The target is an ASCH domain-containing protein from Stenotrophomonas.

Target sequence: MDGHRALSRRPLSAQRQQRRAATQGKTMVATDANASALPILGFAEPVFAAGRNTSVRRGTRWLGVMRVRLQLADGQLSAALPLQTRLCRFDQLSDAELAFEHDPACRTRAGLLATLQRHYPGFAPGEWVTVCDFWLD

Starting nanobody, numbered sequentially along the chain: EVQLVESGGGLVQPGGSLTLSCAASGSISSFNFLAWYRQAPGKKRELVAGIVISGREFYMDSVKGRFTISRDNAKNSVYLQMNSLRAEDTAVYYCAASGQKPGEYREYWGQGTLVTVSS

In silico complex, binder last:
Amino acid sequence: MDGHRALSRRPLSAQRQQRRAATQGKTMVATDANASALPILGFAEPVFAAGRNTSVRRGTRWLGVMRVRLQLADGQLSAALPLQTRLCRFDQLSDAELAFEHDPACRTRAGLLATLQRHYPGFAPGEWVTVCDFWLD
Amino acid sequence: EVQLVESGGGLVQPGGSLTLSCAASGSISSFNFLAWYRQAPGKKRELVAGIVISGREFYMDSVKGRFTISRDNAKNSVYLQMNSLRAEDTAVYYCAASGQKPGEYREYWGQGTLVTVSS
Repeated sequence: MDGHRALSRRPLSAQRQQRRAATQGKTMVATDANASALPILGFAEPVFAAGRNTSVRRGTRWLGVMRVRLQLADGQLSAALPLQTRLCRFDQLSDAELAFEHDPACRTRAGLLATLQRHYPGFAPGEWVTVCDFWLD
Repeated sequence: EVQLVESGGGLVQPGGSLTLSCAASGSISSFNFLAWYRQAPGKKRELVAGIVISGREFYMDSVKGRFTISRDNAKNSVYLQMNSLRAEDTAVYYCAASGQKPGEYREYWGQGTLVTVSS
């Protein structure tokens, strides 16, 4: 699973590998030390598009996290990349805000609700969620 | 480990003000999220206000414009200024600090301070 298949998106091919973080010379070695301390944003289906990707997470656990590594296909990790987060009530999300959800099933509020309730029994529309955005080349 | 201790709660009349303080036993500068929660009798604990490491503040709708969260990293402290208090603000208020690490989420809570808004 190189990150991009079973869904309507495919990873950029050979992907730039992986985003090439591992091959970025000596500066990346210092960045690698810092990157190993970064949180890992995990995905059940780590399939992403070039450009903006959105992932909605229950509660405040990811709020204020400014850099992450993504879990990619085959268990590999991305290079460190910026994360944008905001807190929102689930029932106040619009479909426009979800247009870049990495999972096509979650690009409507109804689809996202079904997905969240499947993963979190008892999830209610009035709950807080963190909207996470990240950008891939 | 970090311990959080709240203070500043008490009895106040409707329309009054209180400042809650939360002293941390260690540095708060690295936490991704610092927040005040409250729990009224018979209700679930709810997020009142929060501040993320970037400085952005968040408030529940019913307290917007009346409450202000702030932090002082040099004093390892978090504050909640509460103005125009109402009876429905009566609750135990809890300070919380949280952060994400690889494979680990850490969350610290204070013991709470009681705020009673009553005539």

All structures and binding outcomes here are computed predictions, not measurements.

The Y59T design shows a large loss of predicted affinity against the starting nanobody, which serves as the reference until a design beats it. Binder Tyr59, in CDR2, only grazes target Trp128, yet with threonine there the complex cannot be modelled reliably. So light a contact does not explain the loss; the ring may instead support the nanobody's own structure.

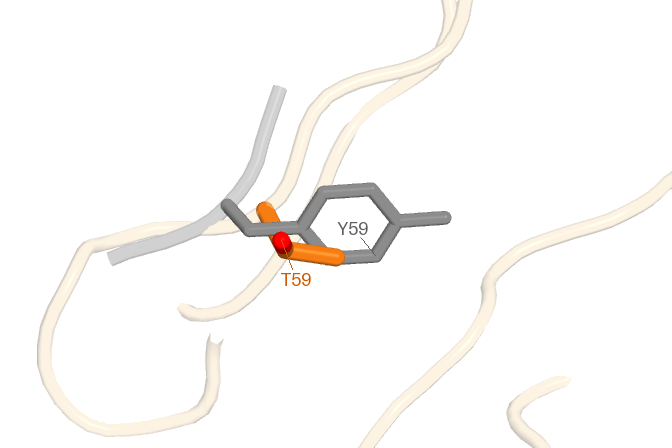
Y59T is overlaid on the reference pose, with the old side chain gray and the new one orange; target residues, otherwise blue, are too distant to be drawn. Here and below, any dashes link polar atoms that lie close in one sampled model; the text follows the consensus of the predictions, so the two can differ.

With F58W, the binder's predicted affinity falls sharply. Phe58 in CDR2 rests against target Leu63 and Leu87, whereas the tryptophan design finds no dependable binding position. The larger ring probably does not fit against these two leucines.

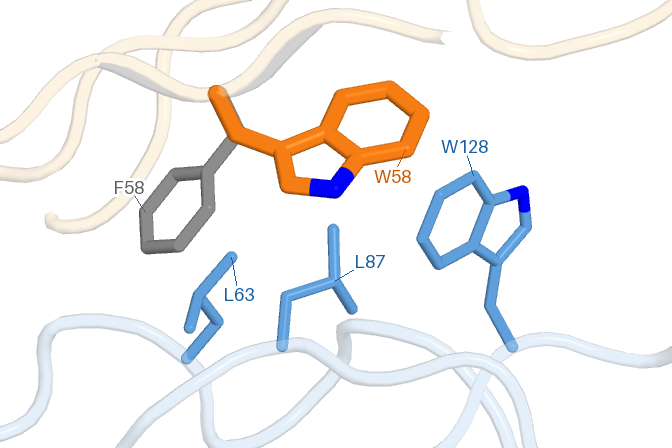
F58W is overlaid on the reference pose beside target Leu63, Leu87 and Trp128.

The edits are V52L+F58A+Y105E, and the modelled hold is much looser. In the reference, binder Val52 and Phe58 share target Leu63, Phe58 also meets Leu87, and Tyr105 in CDR3 lies against target Arg61. The edited binder has no reliable placement. Removing two aromatic rings is a plausible cause, though the three effects cannot be separated.

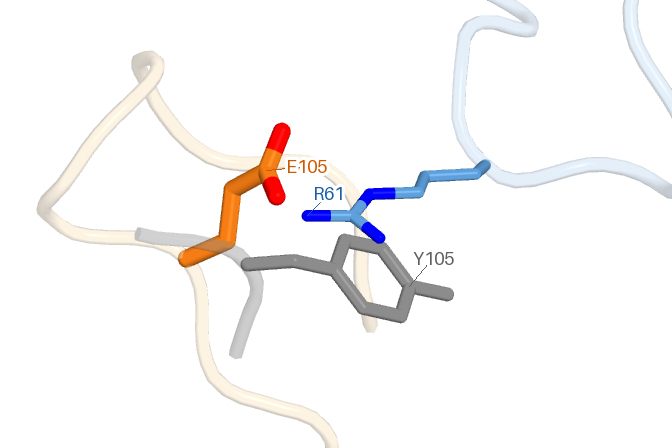
Y105E is overlaid on the reference pose beside target Arg61.

The Q100F design brings a large gain in predicted affinity and becomes the reference. Gln100 in CDR3 sits against target Pro39, Trp62 and Val65; phenylalanine keeps these partners and adds Arg61. A flat, nonpolar ring likely suits this mostly hydrophobic patch better than an amide, which is costly to take out of water.

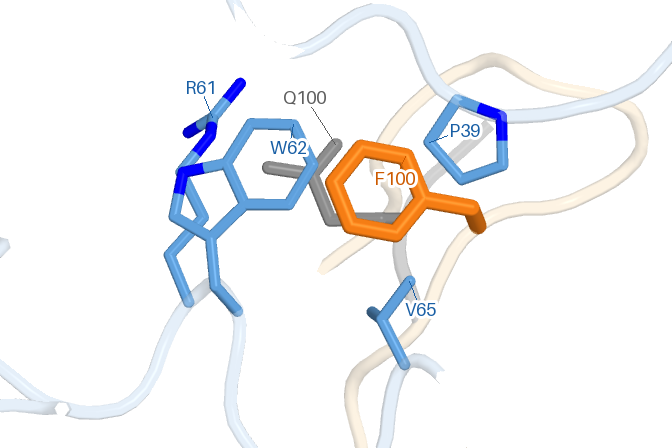
Q100F is shown among target Pro39, Arg61, Trp62 and Val65.

When F33S is added to this new reference, predicted affinity falls. Phe33 in CDR1 covers target Thr60 and Leu63, while serine only brushes Leu63. Binder Ile53 picks up target Met66, but apparently this does not make up for exchanging a hydrophobic side chain for a small polar one.

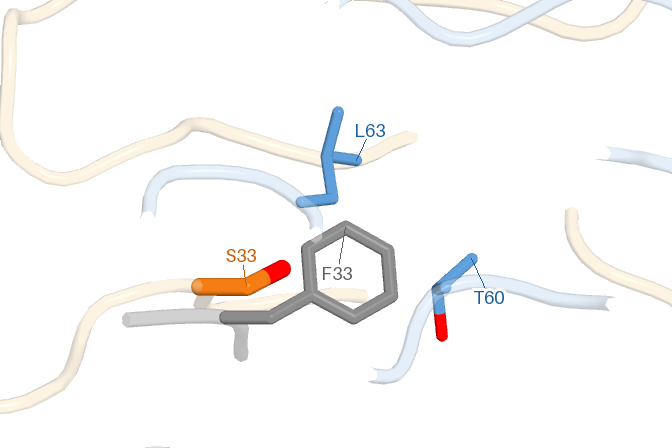
F33S is shown with target Thr60 and Leu63.

The edit is F33M, and the expected hold is looser. Methionine keeps the contact with target Thr60 but gives up Leu63. Hydrophobicity alone seems insufficient here, perhaps because a flexible, unbranched chain fills the space less firmly than the ring.

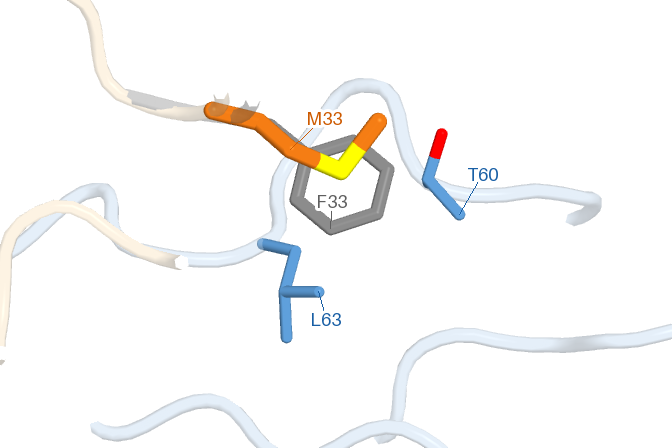
F33M is shown with target Thr60 and Leu63.

The Y105D design gives a large loss of predicted affinity. Binder Tyr105 lies against target Arg61, and although aspartate could in principle form a salt bridge there, no trustworthy complex emerges. The arginine seems to need the reach and broad face of the ring more than an opposite charge.

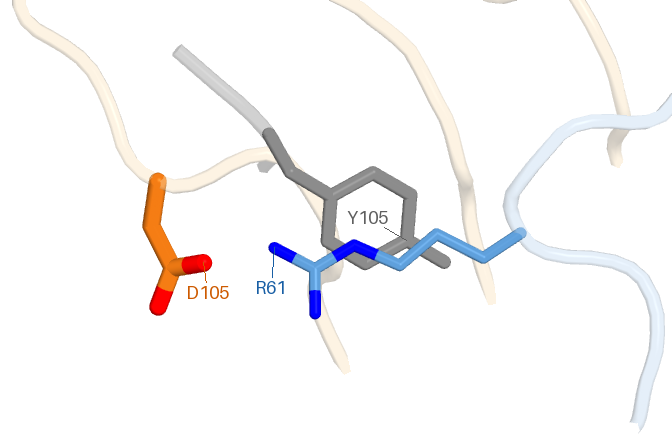
Y105D is shown beside target Arg61.

With V52I+R56H+G103Y, predicted affinity holds about steady, and the edits are not carried forward. Binder Ile52 keeps target Leu63 and adds Gly64, while His56 loses the arginine's faint contact with target Arg86. Binder Tyr103 trades the glycine's backbone hydrogen bond to target Ala37 for packing against Ala37, Leu38 and Ile40, and binder Ile53 reaches target Met66. Gains and losses may cancel, or each may matter little.

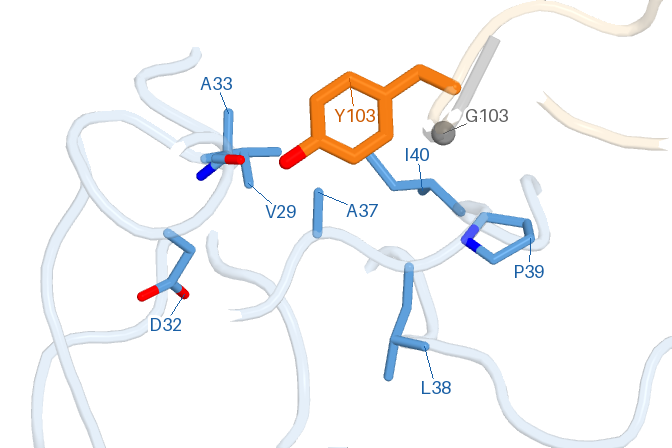
G103Y is shown with nearby target residues, including Ala37, Leu38, Pro39 and Ile40.

The edit is F33Y, and the modelled hold loosens. Like phenylalanine, tyrosine meets target Thr60 and Leu63, but the binder shifts position and its Ile53 comes against target Met66. The shift suggests that the added hydroxyl is hard to accommodate.

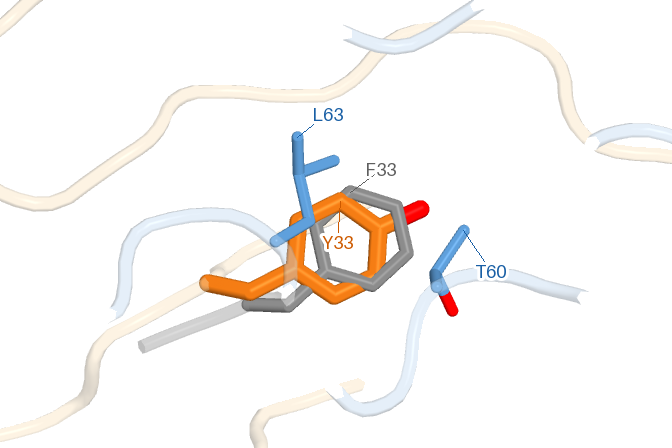
F33Y is shown with target Thr60 and Leu63.

The I53H design is roughly at parity in predicted affinity, so the reference stands. Ile53 in CDR2 only skims target Gly64, and histidine makes no lasting contact. There appears to be little to lose at this edge of the interface.

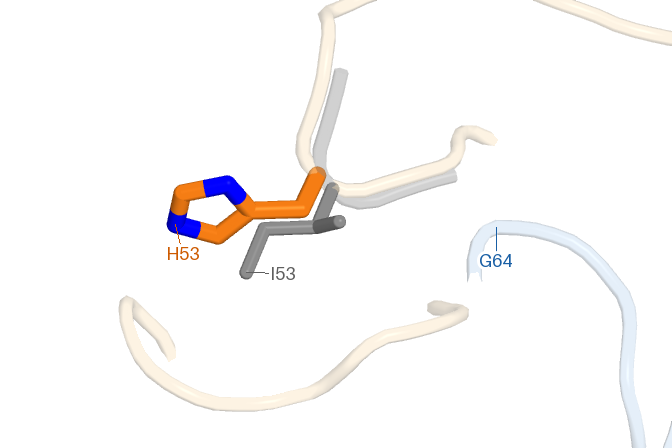
I53H is shown near target Gly64.

With Y105R, predicted affinity falls steeply. The tyrosine's contact with target Arg61 gives way to a binder that cannot be placed with confidence. Repulsion between the arginines may contribute, but since aspartate also fares badly, the missing ring is the simpler explanation.

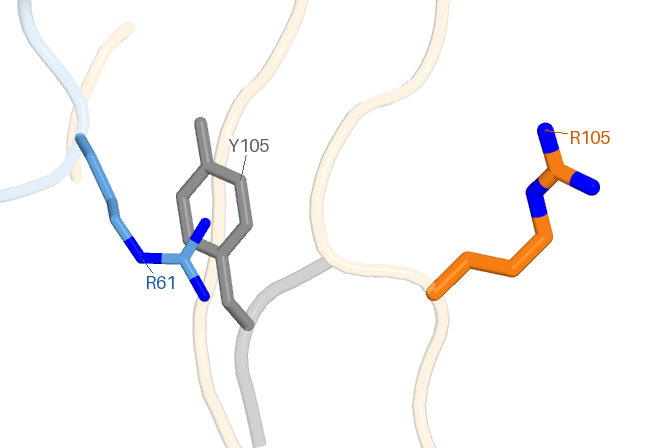
Y105R is overlaid on the reference pose beside target Arg61.

The edits are F100Y+P102G+Y105A, and the computed hold is far looser. Binder Tyr100 keeps the phenylalanine's partners and adds a hydrogen bond to target Trp62. However, Gly102 only grazes target Ser36 and Ala37, where proline sat against Ala37, and Ala105 hardly reaches target Arg61. Elsewhere, binder Tyr37 gains a hydrogen bond to target Thr60, while binder Asn32 loses its bond to the backbone of target Gly64. The result fits the other losses of Tyr105, though a floppier CDR3 or the new hydroxyl could share the blame.

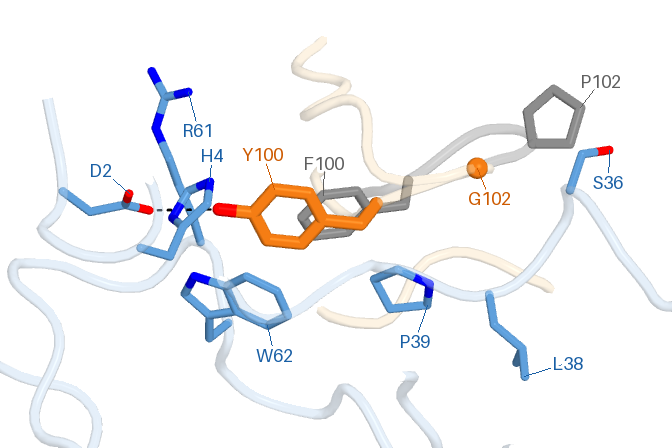
F100Y+P102G is shown with target residues including Ser36, Pro39, Arg61 and Trp62.

The F33I+I53P+F58L design shows a large loss of predicted affinity. In the reference, the two binder rings flank target Leu63 and extend to Thr60 and Leu87, while Ile53 lightly touches target Gly64. After the edits, no dependable arrangement is found. Reduced packing or a proline distorting CDR2 could be responsible, but neither is tested alone.

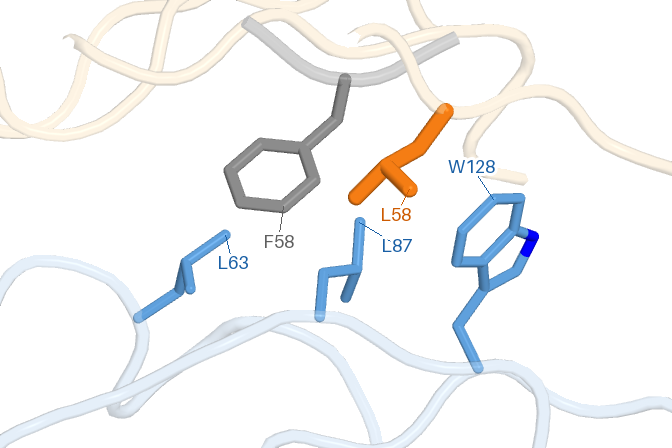
F58L is shown with target Leu63, Leu87 and Trp128.

When the binder takes F100M, its predicted affinity falls. Methionine still meets target Pro39 and Trp62 but loses Arg61 and Val65. Together with the glutamine result, this suggests that spanning the patch takes the breadth of a ring.

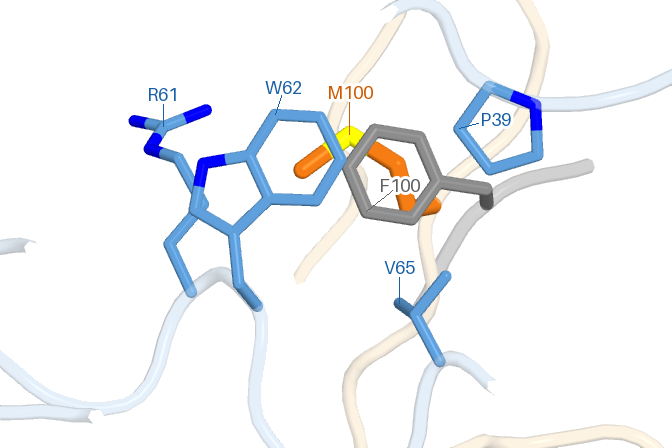
F100M is shown among target Pro39, Arg61, Trp62 and Val65.

The edit is P102R, and the modelled hold is tighter, so the reference now carries Q100F+P102R. Pro102 in CDR3 rests on target Ala37, which arginine scarcely touches. The contacts do not explain the gain; altered loop geometry or charge might.

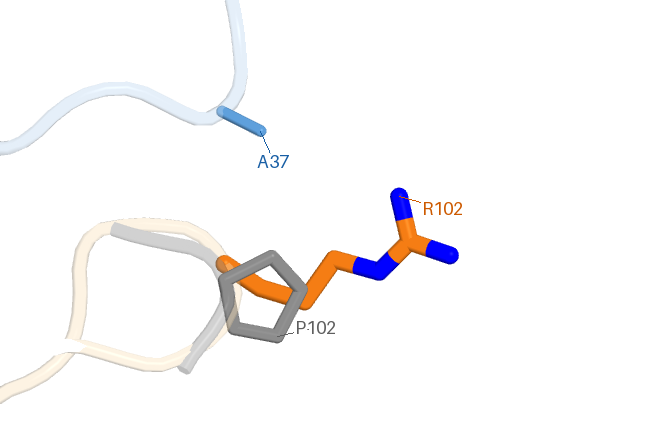
P102R is shown beside target Ala37.

The F33L design is near parity in predicted affinity and leaves the reference unchanged. Leucine preserves the packing against both target Thr60 and Leu63. This branched hydrophobic side chain appears able to stand in for the ring.

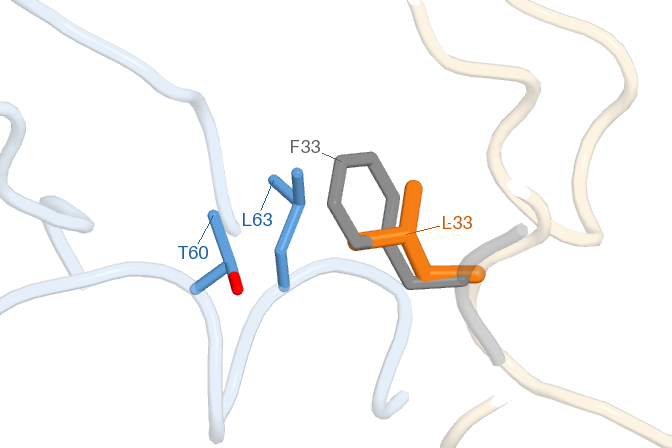
F33L is shown with target Thr60 and Leu63.

With F33L+S54N+E57I, predicted affinity rises, and all three edits are kept. Binder Leu33 here retains target Thr60 but not Leu63, and CDR2 positions 54 and 57 make no stable target contact before or after. These contacts do not account for the gain. Since F33L alone is about neutral, the CDR2 edits may help indirectly, by themselves or in combination with it.

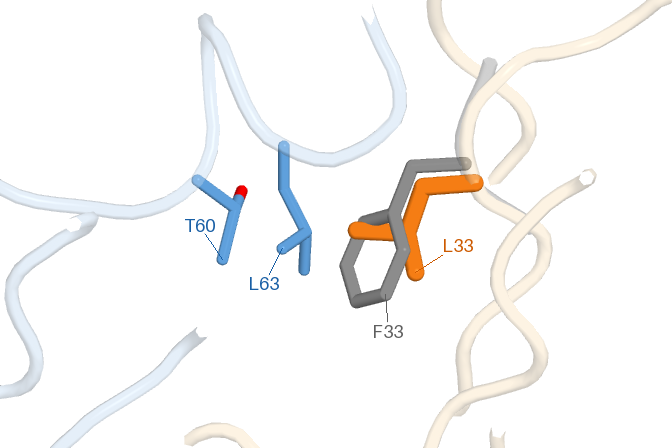
F33L, within F33L+S54N+E57I, is shown with target Thr60 and Leu63.

The best design overall is F33L+S54N+E57I+Q100F+P102R, which has a confidently modelled interface and far better predicted affinity than the start.

Final sequence: EVQLVESGGGLVQPGGSLTLSCAASGSISSFNLLAWYRQAPGKKRELVAGIVINGRIFYMDSVKGRFTISRDNAKNSVYLQMNSLRAEDTAVYYCAASGFKRGEYREYWGQGTLVTVSS

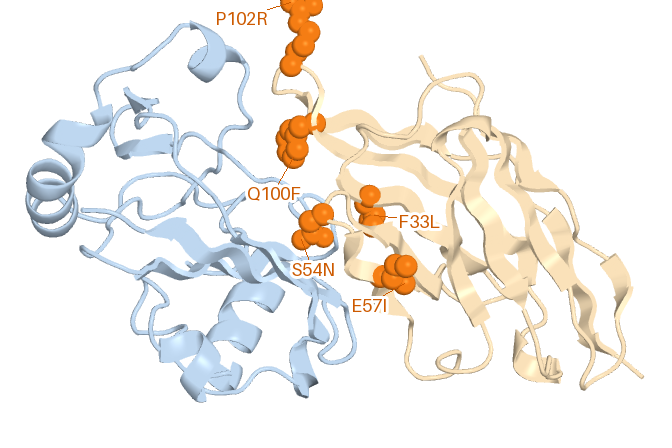
The whole final complex is shown with the target pale blue, the binder pale orange and the side chains that differ from the start as orange spheres.

The predictions favor a binder that covers the target's loop from Thr60 to Val65 with well-fitted aromatic and hydrophobic side chains. In CDR3, they favor Phe100 across target Pro39, Arg61, Trp62 and Val65, and Tyr105 against Arg61. In CDR2, Val52 and Phe58 meet target Leu63, with Phe58 extending to Leu87. Binder position 33 does better with phenylalanine or leucine than with serine, methionine or tyrosine.

Around this core, binder Asn32 and Gly103 hydrogen-bond to the backbone of target Gly64 and Ala37, respectively. In the framework, Leu47 lies against target Trp128 and Asp61 forms a salt bridge with target Arg89. None of these surrounding contacts is tested in isolation. The predictions also favor binder Tyr59, Arg102 and the combination of Leu33, Asn54 and Ile57, for reasons that direct contacts do not reveal.

The predictions argue against replacing the binder's Tyr105 with a charge of either sign, enlarging Phe58 to tryptophan, giving up the ring at position 100, or assuming that added contacts alone will raise predicted affinity.